Student: The target is a bacterial DUF1934 domain-containing protein: MAEKKSINLVISNNQYSEKLIPTGQTYKRVLILEDNIEVTTEGFLYNKGKSMYITYDEVADGGLENTKTIVKLEGEDKLQIRRYGKDDGAGMMDMRLEEGVLNITRYVIPTGNLEMEIYTNKIENSLDEDGFGKISADYKIKMEPYVNLRNKLEIEVKPC

The starting design is a 78-residue minibinder: DEEEEEFVRNLAEAIAELLKQFNPDLDVTVEVTRDEDGKLVVTIRLSDGSYYYFDDAQSLLRAFLLAYMFGRAPPPRR

How does it sit?

Tutor: It binds through two helices in the model. Helix 1 runs past target Y146, L114, Y107 and L64. Helix 2 covers hydrophobic target residues, including M93, M116 and I141, and reaches polar Q15 and E34. All structures and outcomes here are computed predictions, untested by experiment.

Student: Binder E17, in helix 1, rests against target P110. Is the E17->Y mutant a better binder than the start?

Tutor: Yes, it's predicted to be better, and becomes the running best. Tyrosine keeps target P110 and adds Y107 and I109, a nonpolar patch that probably suits a ring better than a carboxylate.

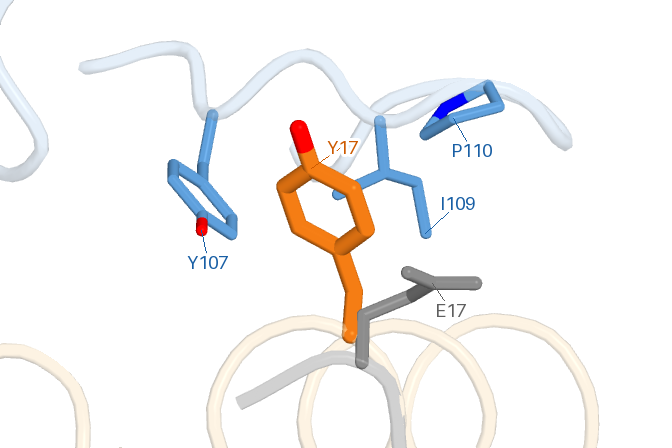
E17->Y beside target Y107, I109 and P110, with the old side chain gray, the new one orange and target residues blue. Dashes in these pictures mark polar contacts in a single prediction; the text follows the consensus of the predictions, so the two can differ.

Student: Binder Q21 touches target M92, while binder F64 meets target Y107, L114 and M116. What is the expected effect of Q21->Y with F64->W?

Tutor: They're expected to diminish binding. Tyrosine moves to target L64, tryptophan keeps the same partners, and binder Y68 loses target M95. Crowding is possible, but neither mutation can be singled out.

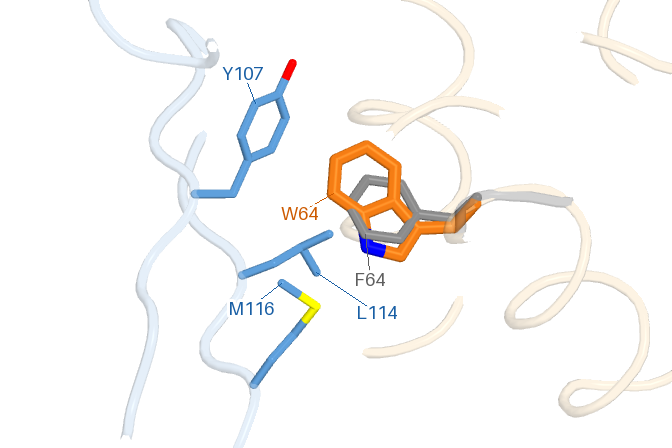
F64->W with target Y107, L114 and M116.

Student: Binder R62 lies against target Q15, E34 and L149. Binder R72, in a loop, touches target I37 and forms a salt bridge with E58. Is binding lost with R62->K and R72->V?

Tutor: Yes, predicted binding declines. Lysine pairs with target D35 in place of arginine's partners, and valine only grazes the surface. The new salt bridge apparently can't cover the combined losses.

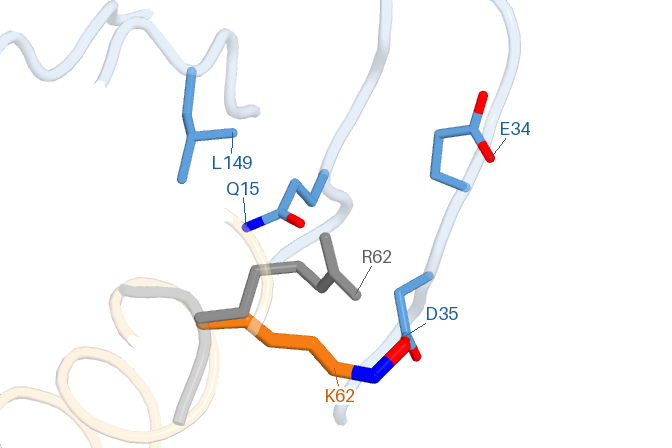
R62->K with target Q15, E34, D35 and L149.

Student: Binder F7, in helix 1, nestles among target M143, Y146 and V147. Before I order F7->W, does it hurt binding?

Tutor: No, it's predicted to be essentially neutral, so F7 stays. Tryptophan meets the same residues, suggesting either ring can cover this patch.

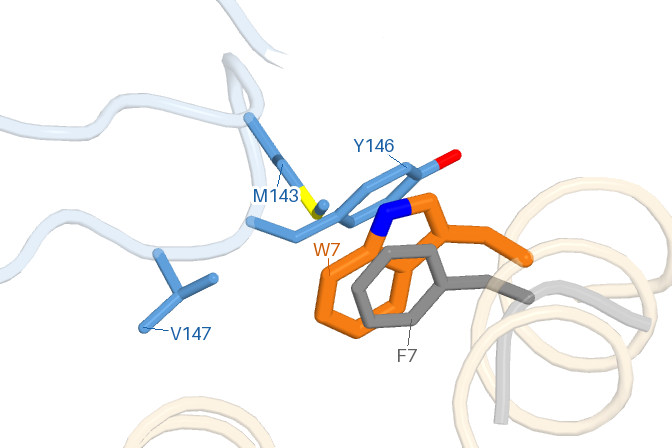
F7->W with target M143, Y146 and V147.

Student: Binder N10, in helix 1, hydrogen-bonds to the backbone of target N113. Does N10->D beat the running best?

Tutor: No, it's modelled as a poorer binder. Aspartate loses that bond and only brushes target I109 and L114, perhaps because it lacks asparagine's hydrogen-bond donor.

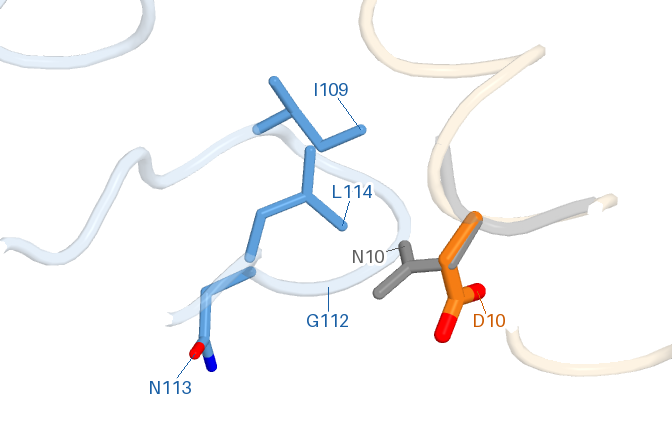
N10->D with target I109, G112, N113 and L114.

Student: Binder Q58, in helix 2, touches target L149 and hydrogen-bonds to the backbone of N148. What should Q58->Y do?

Tutor: It's expected to weaken binding. Tyrosine keeps target L149 but drops the hydrogen bond, which probably depends on the shape of glutamine's amide.

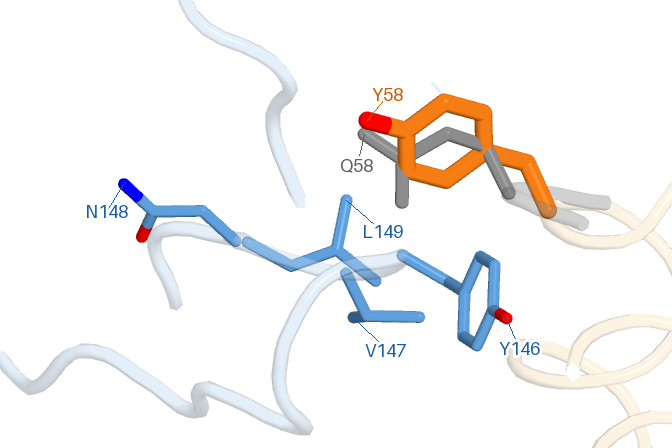
Q58->Y with target Y146, V147, N148 and L149.

Student: Binder F22, in helix 1, leans on target L64. Is binding lost with F22->D?

Tutor: Yes, predicted binding falls sharply. Aspartate still touches target L64 and hydrogen-bonds to the backbone of E65, but the binder shifts, and helix 1 loses contacts with target Y107 and I109. A charge likely sits poorly against leucine.

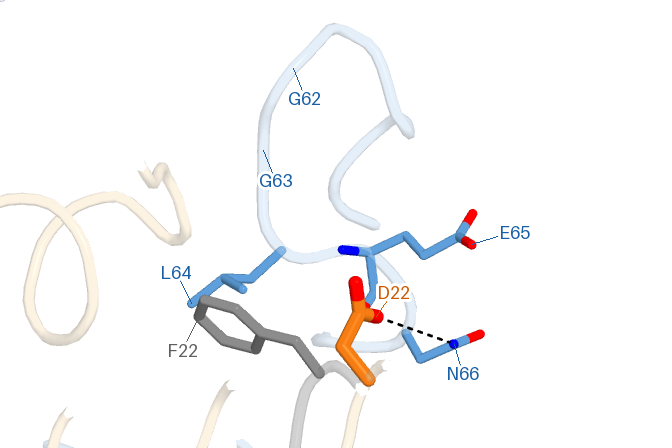
F22->D with target G63, L64 and E65.

Student: Binder L11 touches target L114, and binder F7 covers the target's M143 patch. Does F7->V with L11->R hurt binding?

Tutor: Yes, modelled binding suffers greatly. Valine leaves the patch and scarcely reaches target P145. Arginine lies along target L114 and M143, hydrogen-bonding to the backbone of M143 and E144. Losing the ring, placing a charge among hydrophobic residues, or both could be responsible.

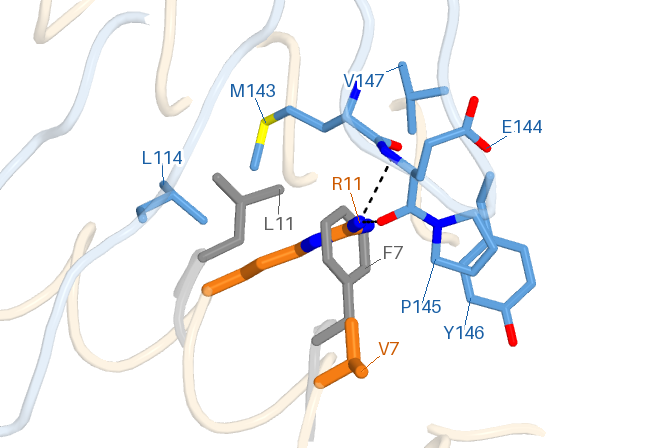
F7->V and L11->R with target L114 and M143 through V147.

Student: Binder L61, in helix 2, sits against target V147 and L149. Is the L61->Y mutant better than the running best?

Tutor: No, it's predicted to be poorer. Tyrosine keeps target V147 and bonds to the backbone of Y146, but binder Q58 and Y68 each lose a hydrogen bond to the target's backbone. Accommodating the hydroxyl may disturb the helix's fit.

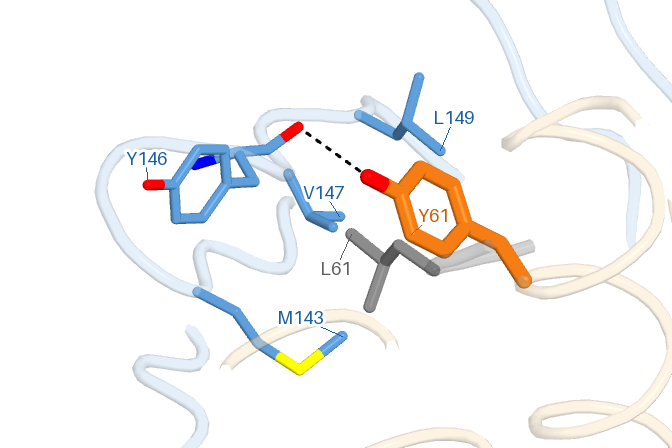
L61->Y with target M143, Y146, V147 and L149.

Student: Binder L18, in helix 1, contacts target Y107. What effect is expected from L18->R?

Tutor: It's expected to diminish binding. Arginine trades that contact for a salt bridge with target E58. The binder shifts and helix 1 sheds other hydrophobic contacts, probably costing more than the bridge provides.

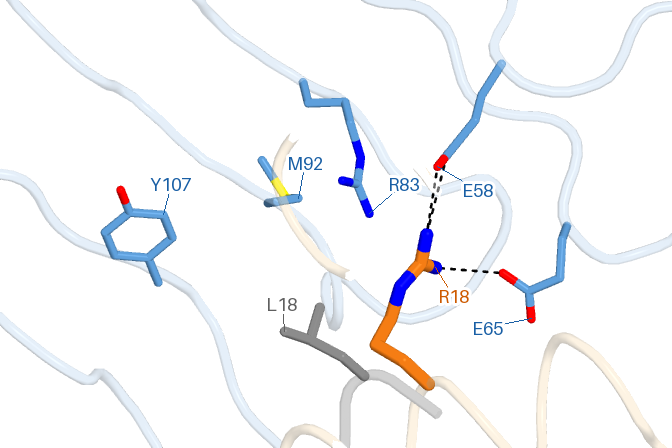
L18->R with target E58, R83, M92 and Y107.

Student: Back to binder F22, against target L64. Is binding lost with F22->I?

Tutor: No, predicted binding improves, and F22->I joins E17->Y in the running best. Isoleucine keeps target L64, while helix 2 gains contacts with target V147 and N148. A smaller, still hydrophobic side chain may let the binder settle better.

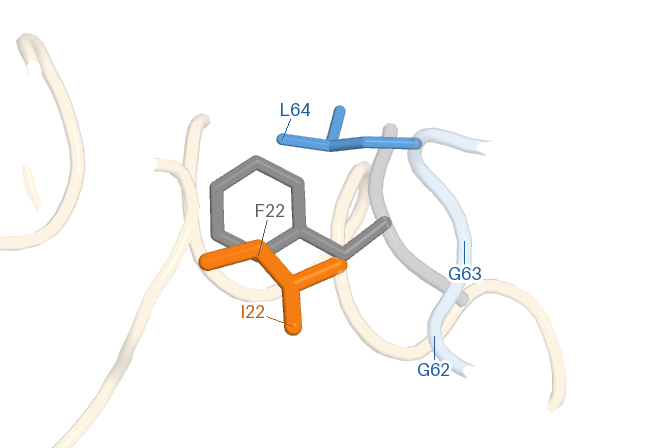
F22->I with target G62, G63 and L64.

Student: Binder E4 touches target Y146 and hydrogen-bonds to it through its own backbone, while binder L66 touches target I37. Does E4->F with L66->R hurt binding?

Tutor: No, the pair is predicted to help, and both enter the running best. Phenylalanine rests on target Y146 without the hydrogen bond. Arginine keeps target I37 and adds a salt bridge with D35, though binder R62 loses its own bridge there and binder I22 leaves target L64. Aromatic packing, charge pairing or both could explain the gain.

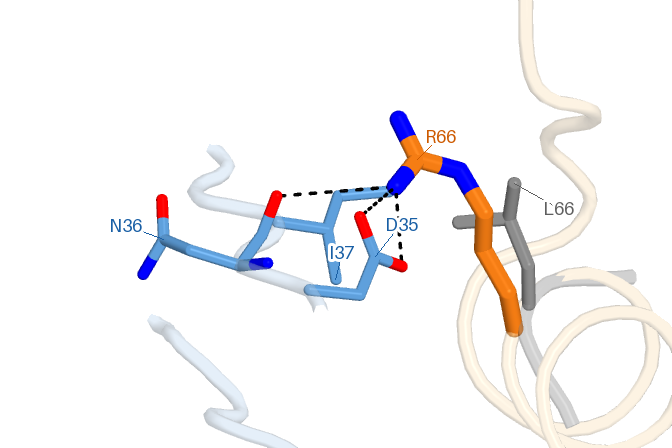
L66->R with target D35, N36 and I37.

Student: Binder L18 still contacts target Y107. Does L18->F make a better binder than the running best?

Tutor: No, it's computed to be poorer. The ring turns to target L64 and A90. Like arginine, it abandons target Y107, suggesting that leucine's fit there matters.

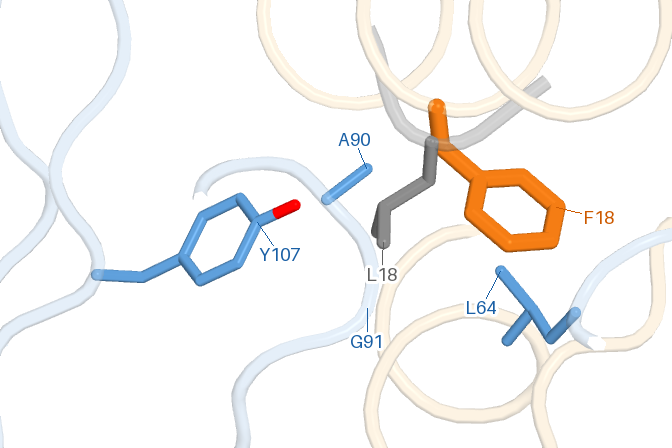
L18->F with target L64, A90, G91 and Y107.

Student: Binder F7 meets target M143, Y146 and V147, and binder R62 meets target Q15, E34 and L149. What should I expect from F7->Y with R62->P?

Tutor: Binding is expected to be much weaker. Tyrosine slides to target L114, M143 and E144. Proline keeps target E34 and a backbone hydrogen bond to Q15, but loses L149. Proline may distort helix 2, though the displaced ring could also contribute.

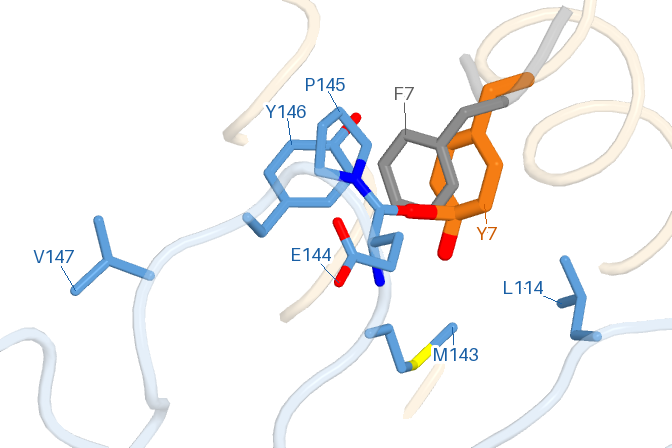
F7->Y with target L114, M143, E144 and Y146.

Student: Binder T43, in strand 2, has no lasting contact with the target. Is binding lost with T43->I?

Tutor: No, it's predicted to be preserved, and T43 stays. Isoleucine doesn't engage the target either, presumably because the position lies outside the interface.

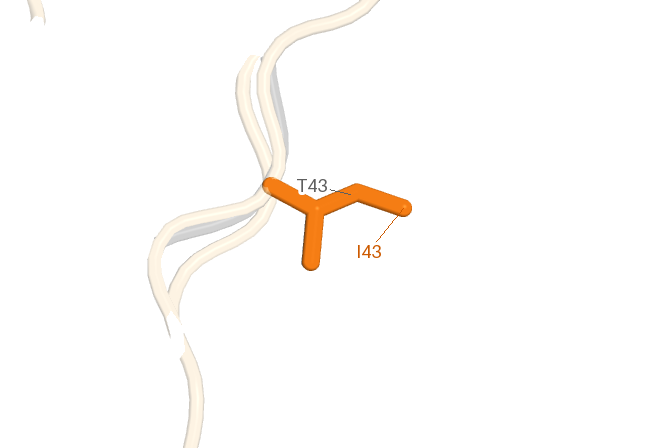
T43->I, with no target residue near enough to draw.

Student: Binder N10 now just skims target L114, while binder R66 pairs with target D35 and touches I37. Would N10->W with R66->D hurt binding?

Tutor: Yes, predicted binding suffers. Tryptophan spreads over target I109, G112, N113 and L114. Aspartate keeps target I37 and hydrogen-bonds to Q15, but sits close to negatively charged D35. Repulsion is a plausible cause, although tryptophan's effect isn't isolated.

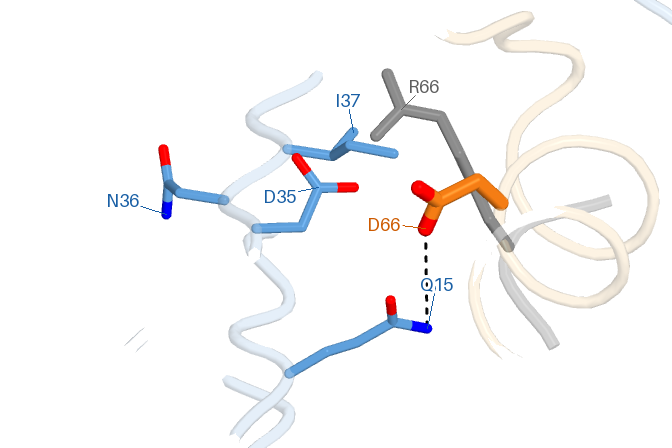
R66->D with target Q15, D35, N36 and I37.

Student: Binder L61 now touches target I141, M143, V147, N148 and L149. Is the L61->F mutant better than the running best?

Tutor: No, they're predicted to be on par, so L61 stays. Phenylalanine keeps those partners and adds target K142. A ring seems to fit, pointing to the hydroxyl as tyrosine's problem, though that comparison uses an earlier running best.

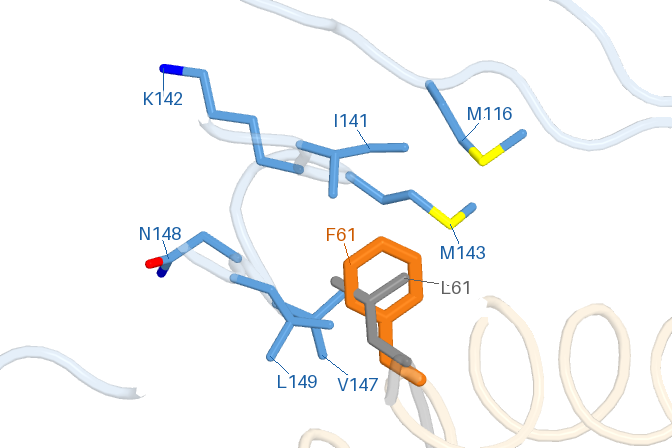
L61->F with target I141, K142, M143, V147 and L149.

Student: Which design ranks highest overall?

Tutor: The one carrying E4->F, E17->Y, F22->I and L66->R, predicted to bind far better than the start: DEEFEEFVRNLAEAIAYLLKQINPDLDVTVEVTRDEDGKLVVTIRLSDGSYYYFDDAQSLLRAFLRAYMFGRAPPPRR

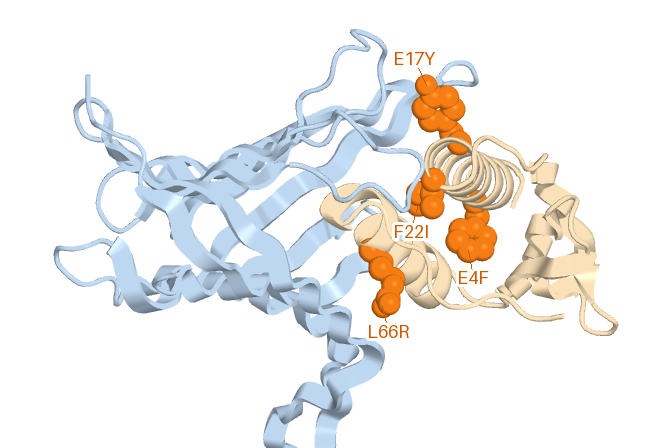
The final complex, with the target pale blue, the binder pale orange and side chains that differ from the start as orange spheres.

Student: What does this target want from a binder?

Tutor: The predictions favor a hydrophobic face with well-placed polar contacts. On helix 1, that means phenylalanine or tryptophan at position 7 against target M143 and Y146, tyrosine at 17 over target I109 and P110, leucine at 18 on target Y107, and a compact hydrophobic residue at 22.

On helix 2, they favor glutamine at 58 for the backbone of target N148, and leucine or phenylalanine at 61. Arginine at 66, facing target D35, is favored together with phenylalanine at 4. Binder L11, R62, F64 and R72 seem worth keeping, though they change only in double mutants. Binder Y68, M69 and F70 make broad contacts but are never varied.

The predictions disfavor aspartate at binder position 10 and especially 22, arginine or phenylalanine at 18, and tyrosine at 58 or 61. More tentatively, they argue against proline within helix 2 and an acidic side chain beside target D35.